Fitting a Two-Helix Minibinder to a DUF3658 Protein

A methionine lies at the center of a helical patch on the target, a DUF3658 domain-containing protein from Hydrogenophaga. Its flexible, nonpolar side chain is surrounded by leucines and a valine, with an arginine next door.

The target sequence was: MARSDLQSACQTLAEALGALEQHVLALPAGPQRSHCLQAVHRMTHVFETELRIPLSQPAPEPALPVTGPEDALMRQIDDCLLDALTAEWRRAARVVGAAVAEWPDMPLEHFAQRLQVLAQAGRLQVRGDFTSLLHSEVRLPDVN

The 63-residue starting binder was: SFADLSPKEQKEYLNMMARMAFNSLIRMLKDAHREVVEKGISDRIARILQGLIEEAESARSLL

Co-folded model of the target and the binder:
């Protein structure tokens, strides 16, 4: 599945949410309309902030031009690391700990290398200059 | 035509249209969720889609 197919699906979903809002607005004023409209607004907010905007950003750069199971594994690891990030600075060791729990037999250095690749691709920010990346802090990049 | 309907019939028609719009959205969300799960694209995206499905189904149940 290419990222462009997901972006196309997101456009279709955005149009469906817009149409749904219009039909809810056409309902007679009252508790049903108010509840449904609040639900539409919550869904639209989640859709925009968690799906549409993140998918419109540049795709993460692949670490290696390799096809097959190792590509899938690297993407799973990268997703796990990214899922552990927040907008607030967090110790890289804590972020890597989430991935270690999923892949306990994988060398710790591999996760540090993935963080460096993601940082170079602009998928996360690093602060603190160190001889060890795991003693640094990481966070999701500013959207601006 | 809609203008020829009684006020009660107009309310029922608008309710039906809103239900149909919820059904359409839910179908699209379920299709996307199935594809994401089957192709292993992202557990995070799958969870977000499932949450949207549940929210939409809950809201529809009030109509």
């Amino acid at each position: 599945m290419a990222r462009s197919d997901l972006q196309s699906a997101c456009q279709t979903l955005a149009e469906a949410l817009g149409a749904l809002e219009q039909h809810v607005l056409a309902l007679p004023a009252g508790p049903q309309r108010s509840h449904c409209l609040q639900a539409v607004h919550r869904m639209t907010h989640v859709f925009e902030t968690e799906l549409r905007i993140p998918l419109s950003q540049p795709a993460p750069e692949p670490a290696l031009p390799v096809t097959g199971p190792e590509d899938a594994l690297m993407r799973q690891i990268d997703d796990c690391l990214l899922d552990a990030l927040t907008a607030e600075w967090r110790r890289a060791a804590r972020v890597v700990g989430a991935a270690v729990a999923e892949w306990p037999d994988m060398p710790l250095e591999h996760f540090a290398q993935r963080l460096q690749v993601l940082a170079q691709a602009g998928r996360l920010q690093v602060r603190g200059d160190f001889t060890s990346l795991l003693h640094s802090e990481v966070r999701l990049p500013d959207v601006n | 035509s809609f203008a020829d309907l009684s006020p009660k019939e107009q309310k029922e028609y608008l309710n039906m249209m809103a239900r149909m719009a919820f059904n359409s959205l839910i179908r699209m969300l379920k299709d996307a969720h199935r594809e994401v799960v089957e192709k292993g694209i992202s557990d995070r995206i799958a969870r977000i889609l499932q949450g949207l499905i549940e929210e939409a189904e809950s809201a529809r149940s009030l109509l």

All structures were computed rather than measured, as was every judgment that a mutation strengthened, weakened or preserved binding.

The central methionine, target M43, met both binder helices, through L25 on the first and L52, E55 and A56 on the second. The first helix also ran along target residues from T12 to P28, while the binder's last two residues rested against target Q32, H35 and C36. Each variant was made from, and compared with, the best design so far, here called the working design.

When the binder carried M20->E, its predicted affinity held steady. Position 20, on the binder's first helix, made no lasting contact with the target as either methionine or glutamate, which probably explains why a new charge was tolerated. Binder L63 picked up packing against target Q32, but the starting sequence remained the working design.

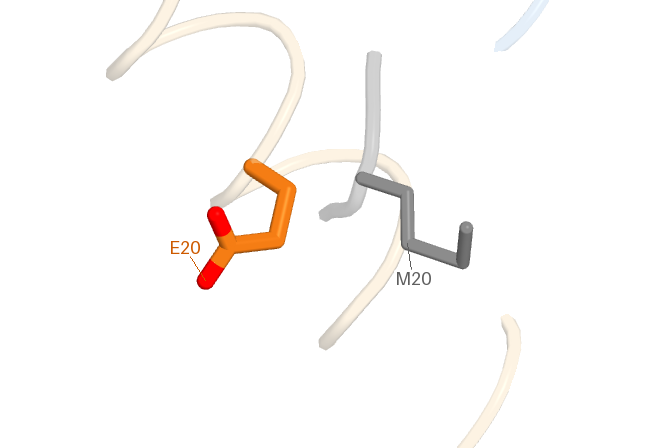
M20->E is shown with the old side chain in gray and the new in orange, with no target residue (blue in close-ups) near enough to draw. These views use one predicted model apiece and draw its polar contacts as dashes; some don't hold up in repeat predictions, and the text doesn't count them.

With R60->K, the computed affinity stayed about where it was. The mutation exchanged one positive side chain for another on the second helix, and neither engaged the target steadily. The working design was unchanged.

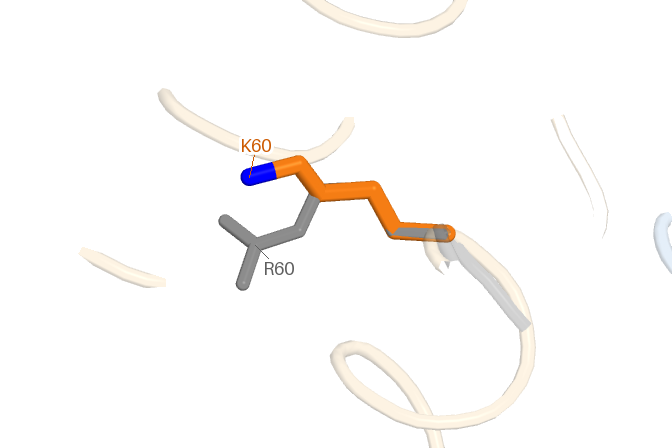
R60->K is shown with the old binder laid onto the new pose and no target residue in range.

L29->V + E55->D on the binder brought predicted binding down. On the first helix, L29 had packed against target L13, which the shorter valine only grazed. On the second, aspartate kept the glutamate's salt bridge to target R42 and its contact with M43. Both side chains lost reach, so either could have been responsible, and the pair was dropped.

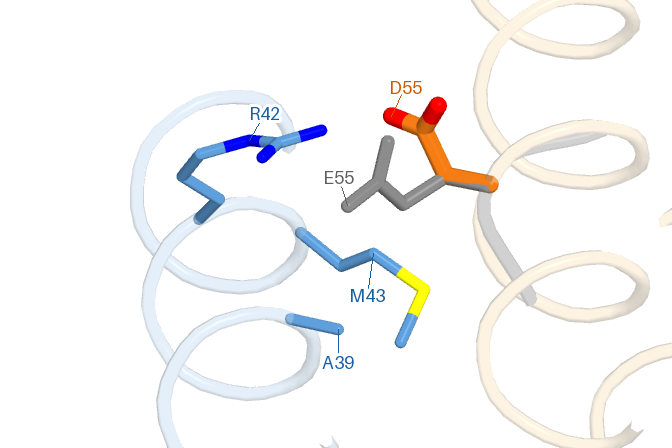
E55->D is shown beside target A39, R42 and M43.

Swapping in A21->L left a much weaker predicted binder. The alanine, on the first helix, had sat against target L20 and H23, and the leucine variant could not be placed reliably on the target. An alanine in an interface often marks a spot where two helices approach closely, and this one probably had no room for three more carbons.

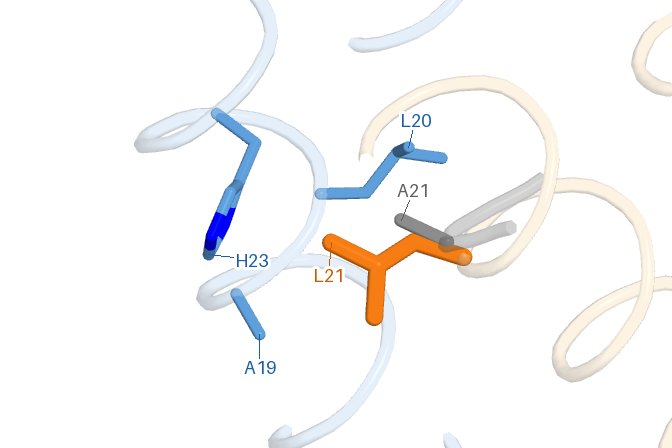
A21->L is shown with target A19, L20 and H23.

When the binder carried M17->P, its modelled affinity fell. Proline still touched target H23, as methionine had, but farther along the first helix K11 and L14 lost their hold on target P28 and A26. New contacts from binder A18 to target H23 and binder L63 to target L27 did not compensate. Proline lacks the backbone hydrogen that a helix uses for hydrogen bonding, so it may have distorted this stretch.

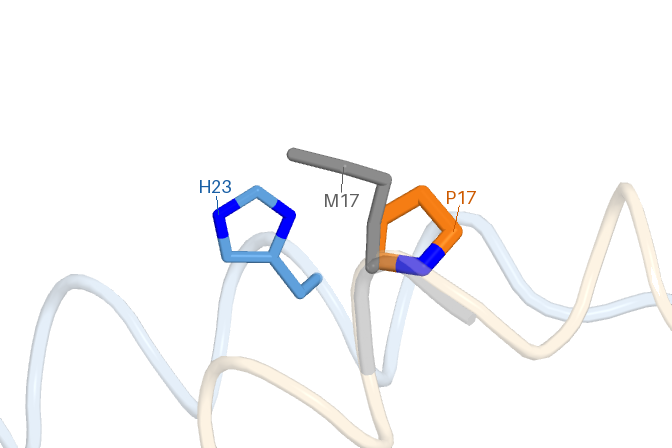
M17->P is shown next to target H23.

With A56->G, predicted affinity remained roughly level. The alanine had packed on target M43, whereas glycine scarcely reached it, and binder L25 also lost touch with that methionine. Binder L62 meanwhile gained target C36. The methyl group appeared dispensable, but its removal offered no advantage and alanine was kept.

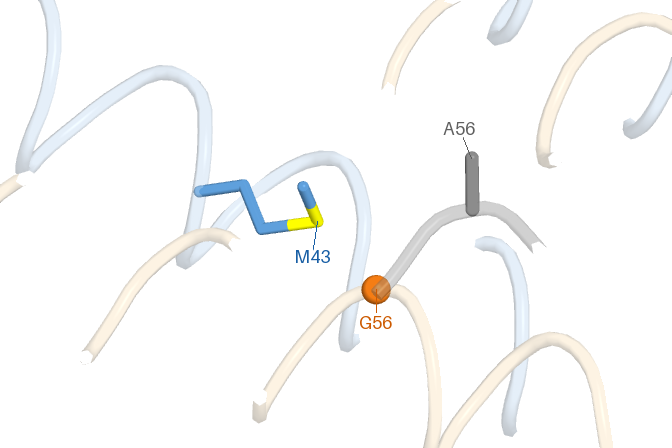
A56->G is shown next to target M43.

L52->Y on the binder sent computed binding sharply down. Leucine had packed from the second helix against target M43 and V46, and tyrosine gave no dependable bound arrangement. Its large, rigid ring and polar hydroxyl were probably a poor match for a nonpolar hollow that fitted leucine.

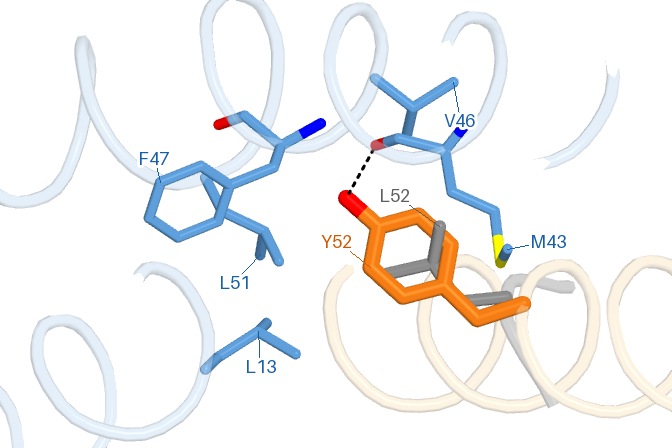
L52->Y is shown among target L13, M43, V46, F47 and L51.

Swapping in E55->D alone made the binder weaker in the prediction. The salt bridge to target R42 and the packing on M43 survived, but binder F22 lost target C36 and binder L25 lost target M43. Aspartate is one methylene shorter than glutamate, and holding the same charge pair may have shifted the binder. This mutation could therefore account for the earlier loss with L29->V, whose own effect remained unknown.

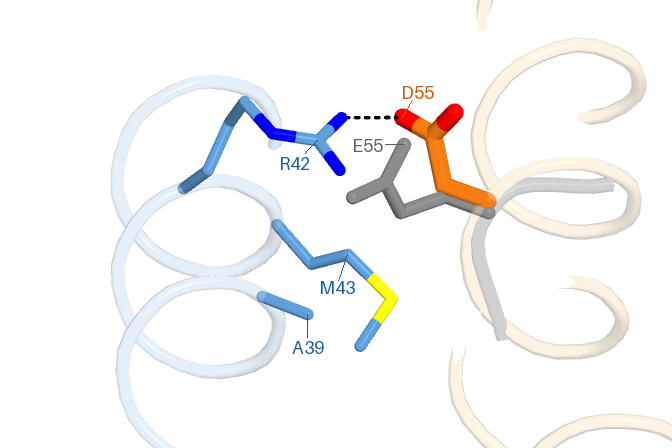
E55->D is shown with target A39, R42 and M43.

When the binder carried A56->L, its expected affinity fell steeply. In place of the alanine's contact with target M43, there was no trustworthy complex to inspect. Since glycine had been tolerated, the likely constraint was space: leucine suits methionine chemically, but only where it fits.

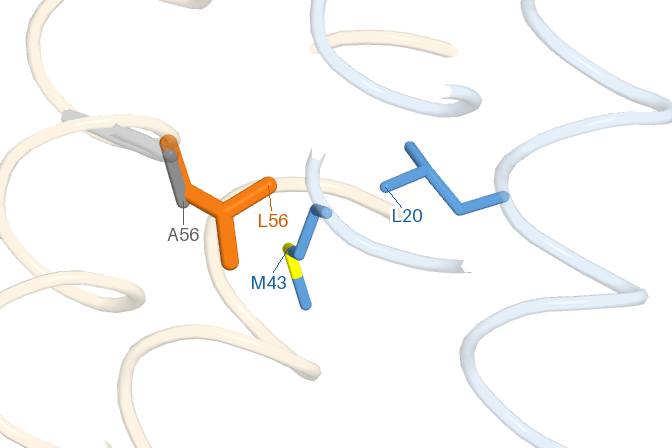
A56->L is shown beside target L20 and M43.

With E35->D + L63->F, predicted affinity dropped greatly. E35 on the first helix had touched target M1, and the binder's terminal L63 had packed on target C36. The variant's position on the target was too uncertain to show whether the shorter acid, the bulkier ring or both were at fault.

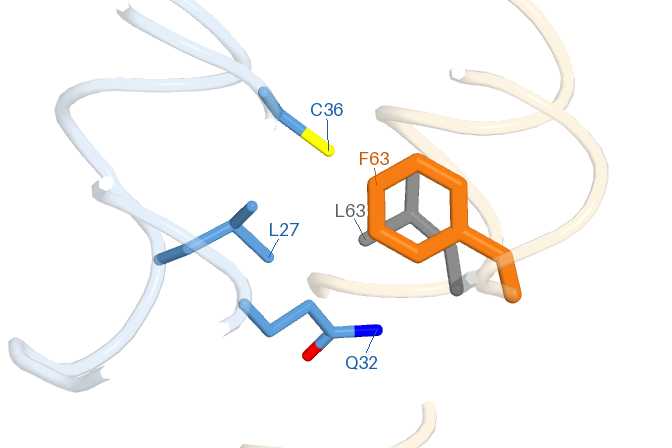
L63->F is shown with target L27, Q32 and C36.

N15->Q + A18->L on the binder lowered predicted binding. Both first-helix positions gained contacts. Glutamine formed a hydrogen bond to target Q32, which asparagine had only brushed, and leucine reached target H23 and V24 as well as the alanine's partner, L27. However, binder A21 lost target L20 and binder F22 lost target C36. The added bulk may have propped the helix away from its neighbor, trading established packing for new.

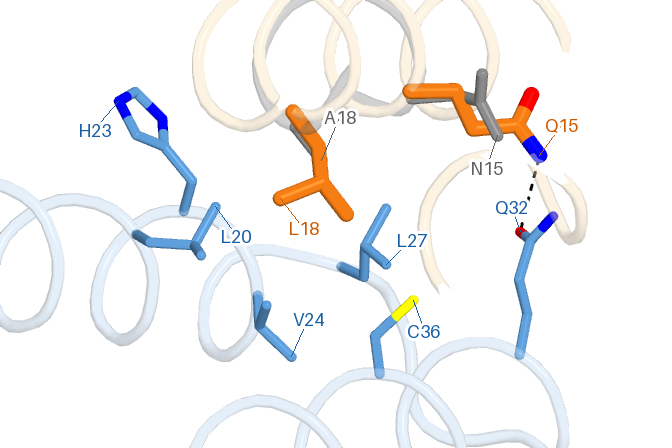
N15->Q + A18->L is shown among target L20, H23, V24, L27, Q32 and C36.

Swapping in M28->I produced a much stronger predicted binder, and this variant became the working design. Methionine had lain against target T12 and A16, while isoleucine packed from the first helix on T12 and L13. A compact, branched side chain has less freedom to lose on binding and may have fitted the target leucine more snugly. Elsewhere, binder E55 added packing on target R42, and binder K39 lost target M1.

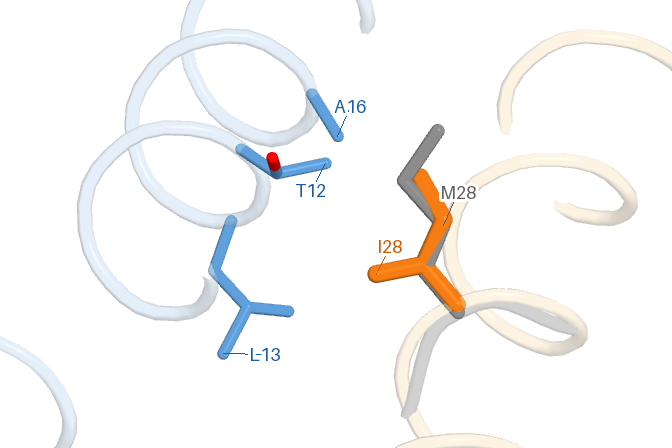
M28->I is shown with target T12, L13 and A16.

When this binder carried K11->R + A18->G, its computed affinity fell far below that of the working design. Arginine kept the lysine's contact with target P28, but glycine gave up the alanine's packing on target L27 and only skimmed L20 and H23. Contacts gained elsewhere with target M1 and C36 did not rescue it. Glycine both removes nonpolar surface and loosens a helix, making it the likelier cause, although it was not tested alone.

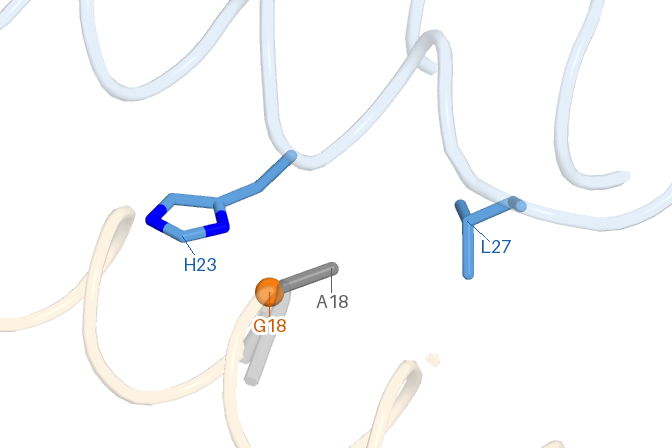
A18->G is shown beside target H23 and L27.

With M20->E + R60->K, predicted affinity rose, and both mutations joined I28 in the working design. Neither position held a steady target contact before or after, and the only gain was binder L63 packing on target Q32. Each mutation had been neutral by itself in the starting sequence. The contacts do not explain why the pair helped in this background.

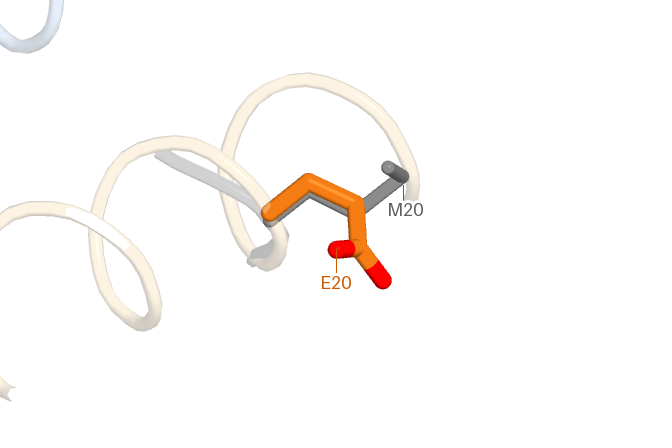
M20->E is shown with the old binder laid onto the new pose and no target residue close enough to draw.

L52->I on the binder cut predicted binding severely. Isoleucine touched the same target residues as leucine, M43 and V46, and only the packing of binder L63 on target Q32 disappeared, which seems too little for so large a loss. Isoleucine branches closer to the backbone and is less at home in a helix. Together with the tyrosine result, this suggested that the position depended on the particular shape of leucine.

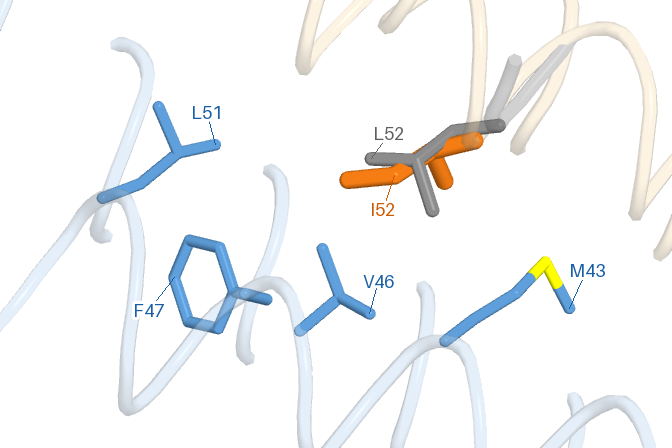
L52->I is shown among target M43, V46, F47 and L51.

Swapping in E35->Y + E55->I left the binder much weaker in the model. Binder E35 had come to lie near the like charge of target D5, and tyrosine removed that pairing but made only glancing contact with target A2. Isoleucine at binder position 55 packed on target A39, R42 and M43, yet could not form the salt bridge to R42. Losing that bridge was a plausible cause, though the two mutations were not separated.

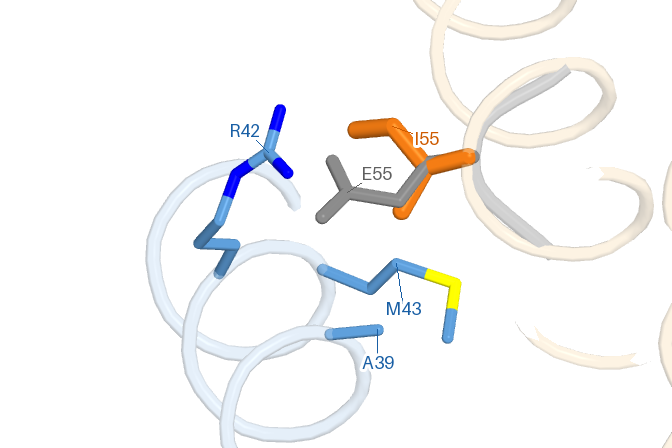
E55->I is shown with target A39, R42 and M43, the old binder laid onto the new pose.

When the binder carried F22->M, its predicted affinity declined. The phenylalanine on the first helix had spanned target L20 and C36, whereas methionine retained only L20. Binder K11 also lost target P28. A broad, rigid ring apparently filled this space better than a slender, flexible chain.

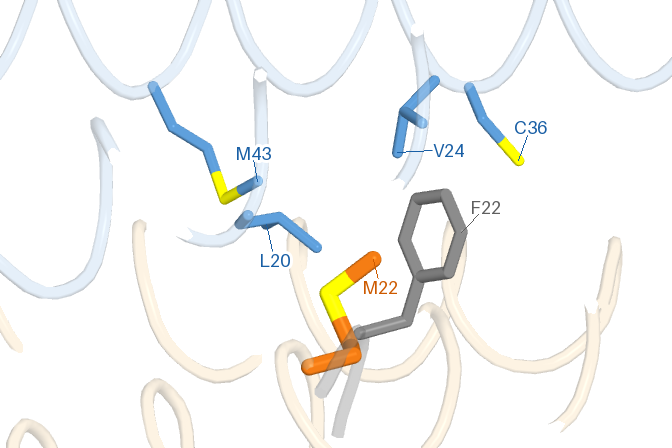
F22->M is shown among target L20, V24, C36 and M43.

With A56->Q, computed affinity fell a long way. As with leucine, replacing the alanine that faced target M43 left no reliable bound structure. A polar and a nonpolar side chain had now both failed where glycine was accepted, which pointed to size as the limit.

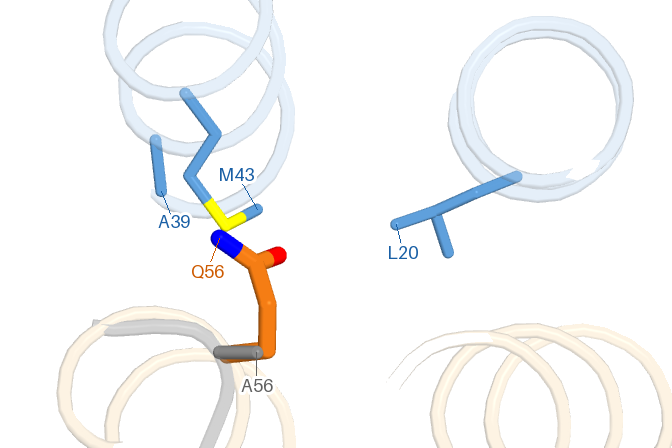
A56->Q is shown with target L20, A39 and M43, the variant laid onto the earlier design's pose.

A32->L on the binder moved predicted binding up, and the mutation was carried forward. Alanine at this first-helix position had made no consistent target contact, while leucine reached target M1 and A9, and binder K39 regained M1. The contrast with binder A21 and A56 is instructive. Those alanines already touched the target, but this one seems to have faced a gap that a longer nonpolar side chain could fill.

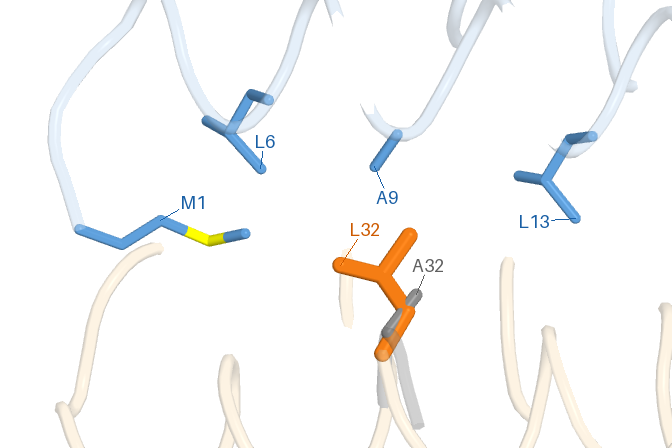
A32->L is shown with target M1, L6, A9 and L13.

The best design overall carried M20->E + M28->I + A32->L + R60->K. It was predicted to bind far better than the starting binder, and its interface was modelled with confidence.

Its sequence was: SFADLSPKEQKEYLNMMAREAFNSLIRILKDLHREVVEKGISDRIARILQGLIEEAESAKSLL

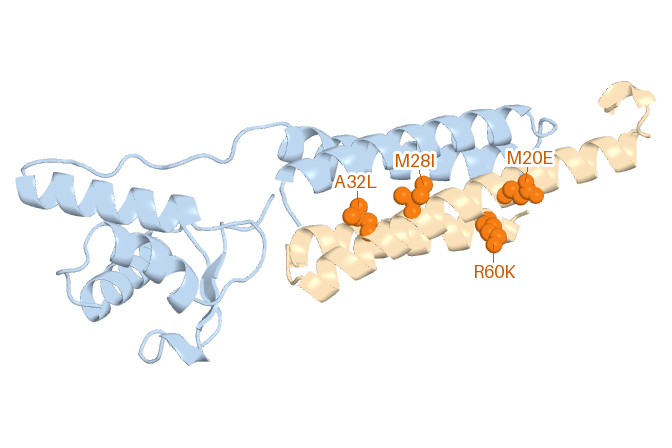
The whole final complex is shown with the target in pale blue, the binder in pale orange and the side chains that differ from the start as orange spheres.

For this target, the predictions favored a closely fitted nonpolar face spread over both binder helices. On the first, they preferred an aromatic F22 across target L20 and C36, a branched I28 against target T12 and L13, and an L32 long enough to reach target M1 and A9, with binder L25 and L29 completing the strip. On the second, they favored leucine at 52 against target M43 and V46, and glutamate at 55 for the salt bridge to target R42. Away from the interface, binder E20 and K60 were favored as a pair, for reasons that remained unclear.

The predictions also favored small side chains where the binder already met the target closely: alanine at 21, alanine or glycine at 56, and probably alanine at 18, which was changed only alongside other mutations. They argued against bulk at those positions, proline within the first helix, a shorter acid at 55, and either tyrosine or isoleucine at 52. Added nonpolar bulk paid off at position 32, where the original side chain had fallen short of the target.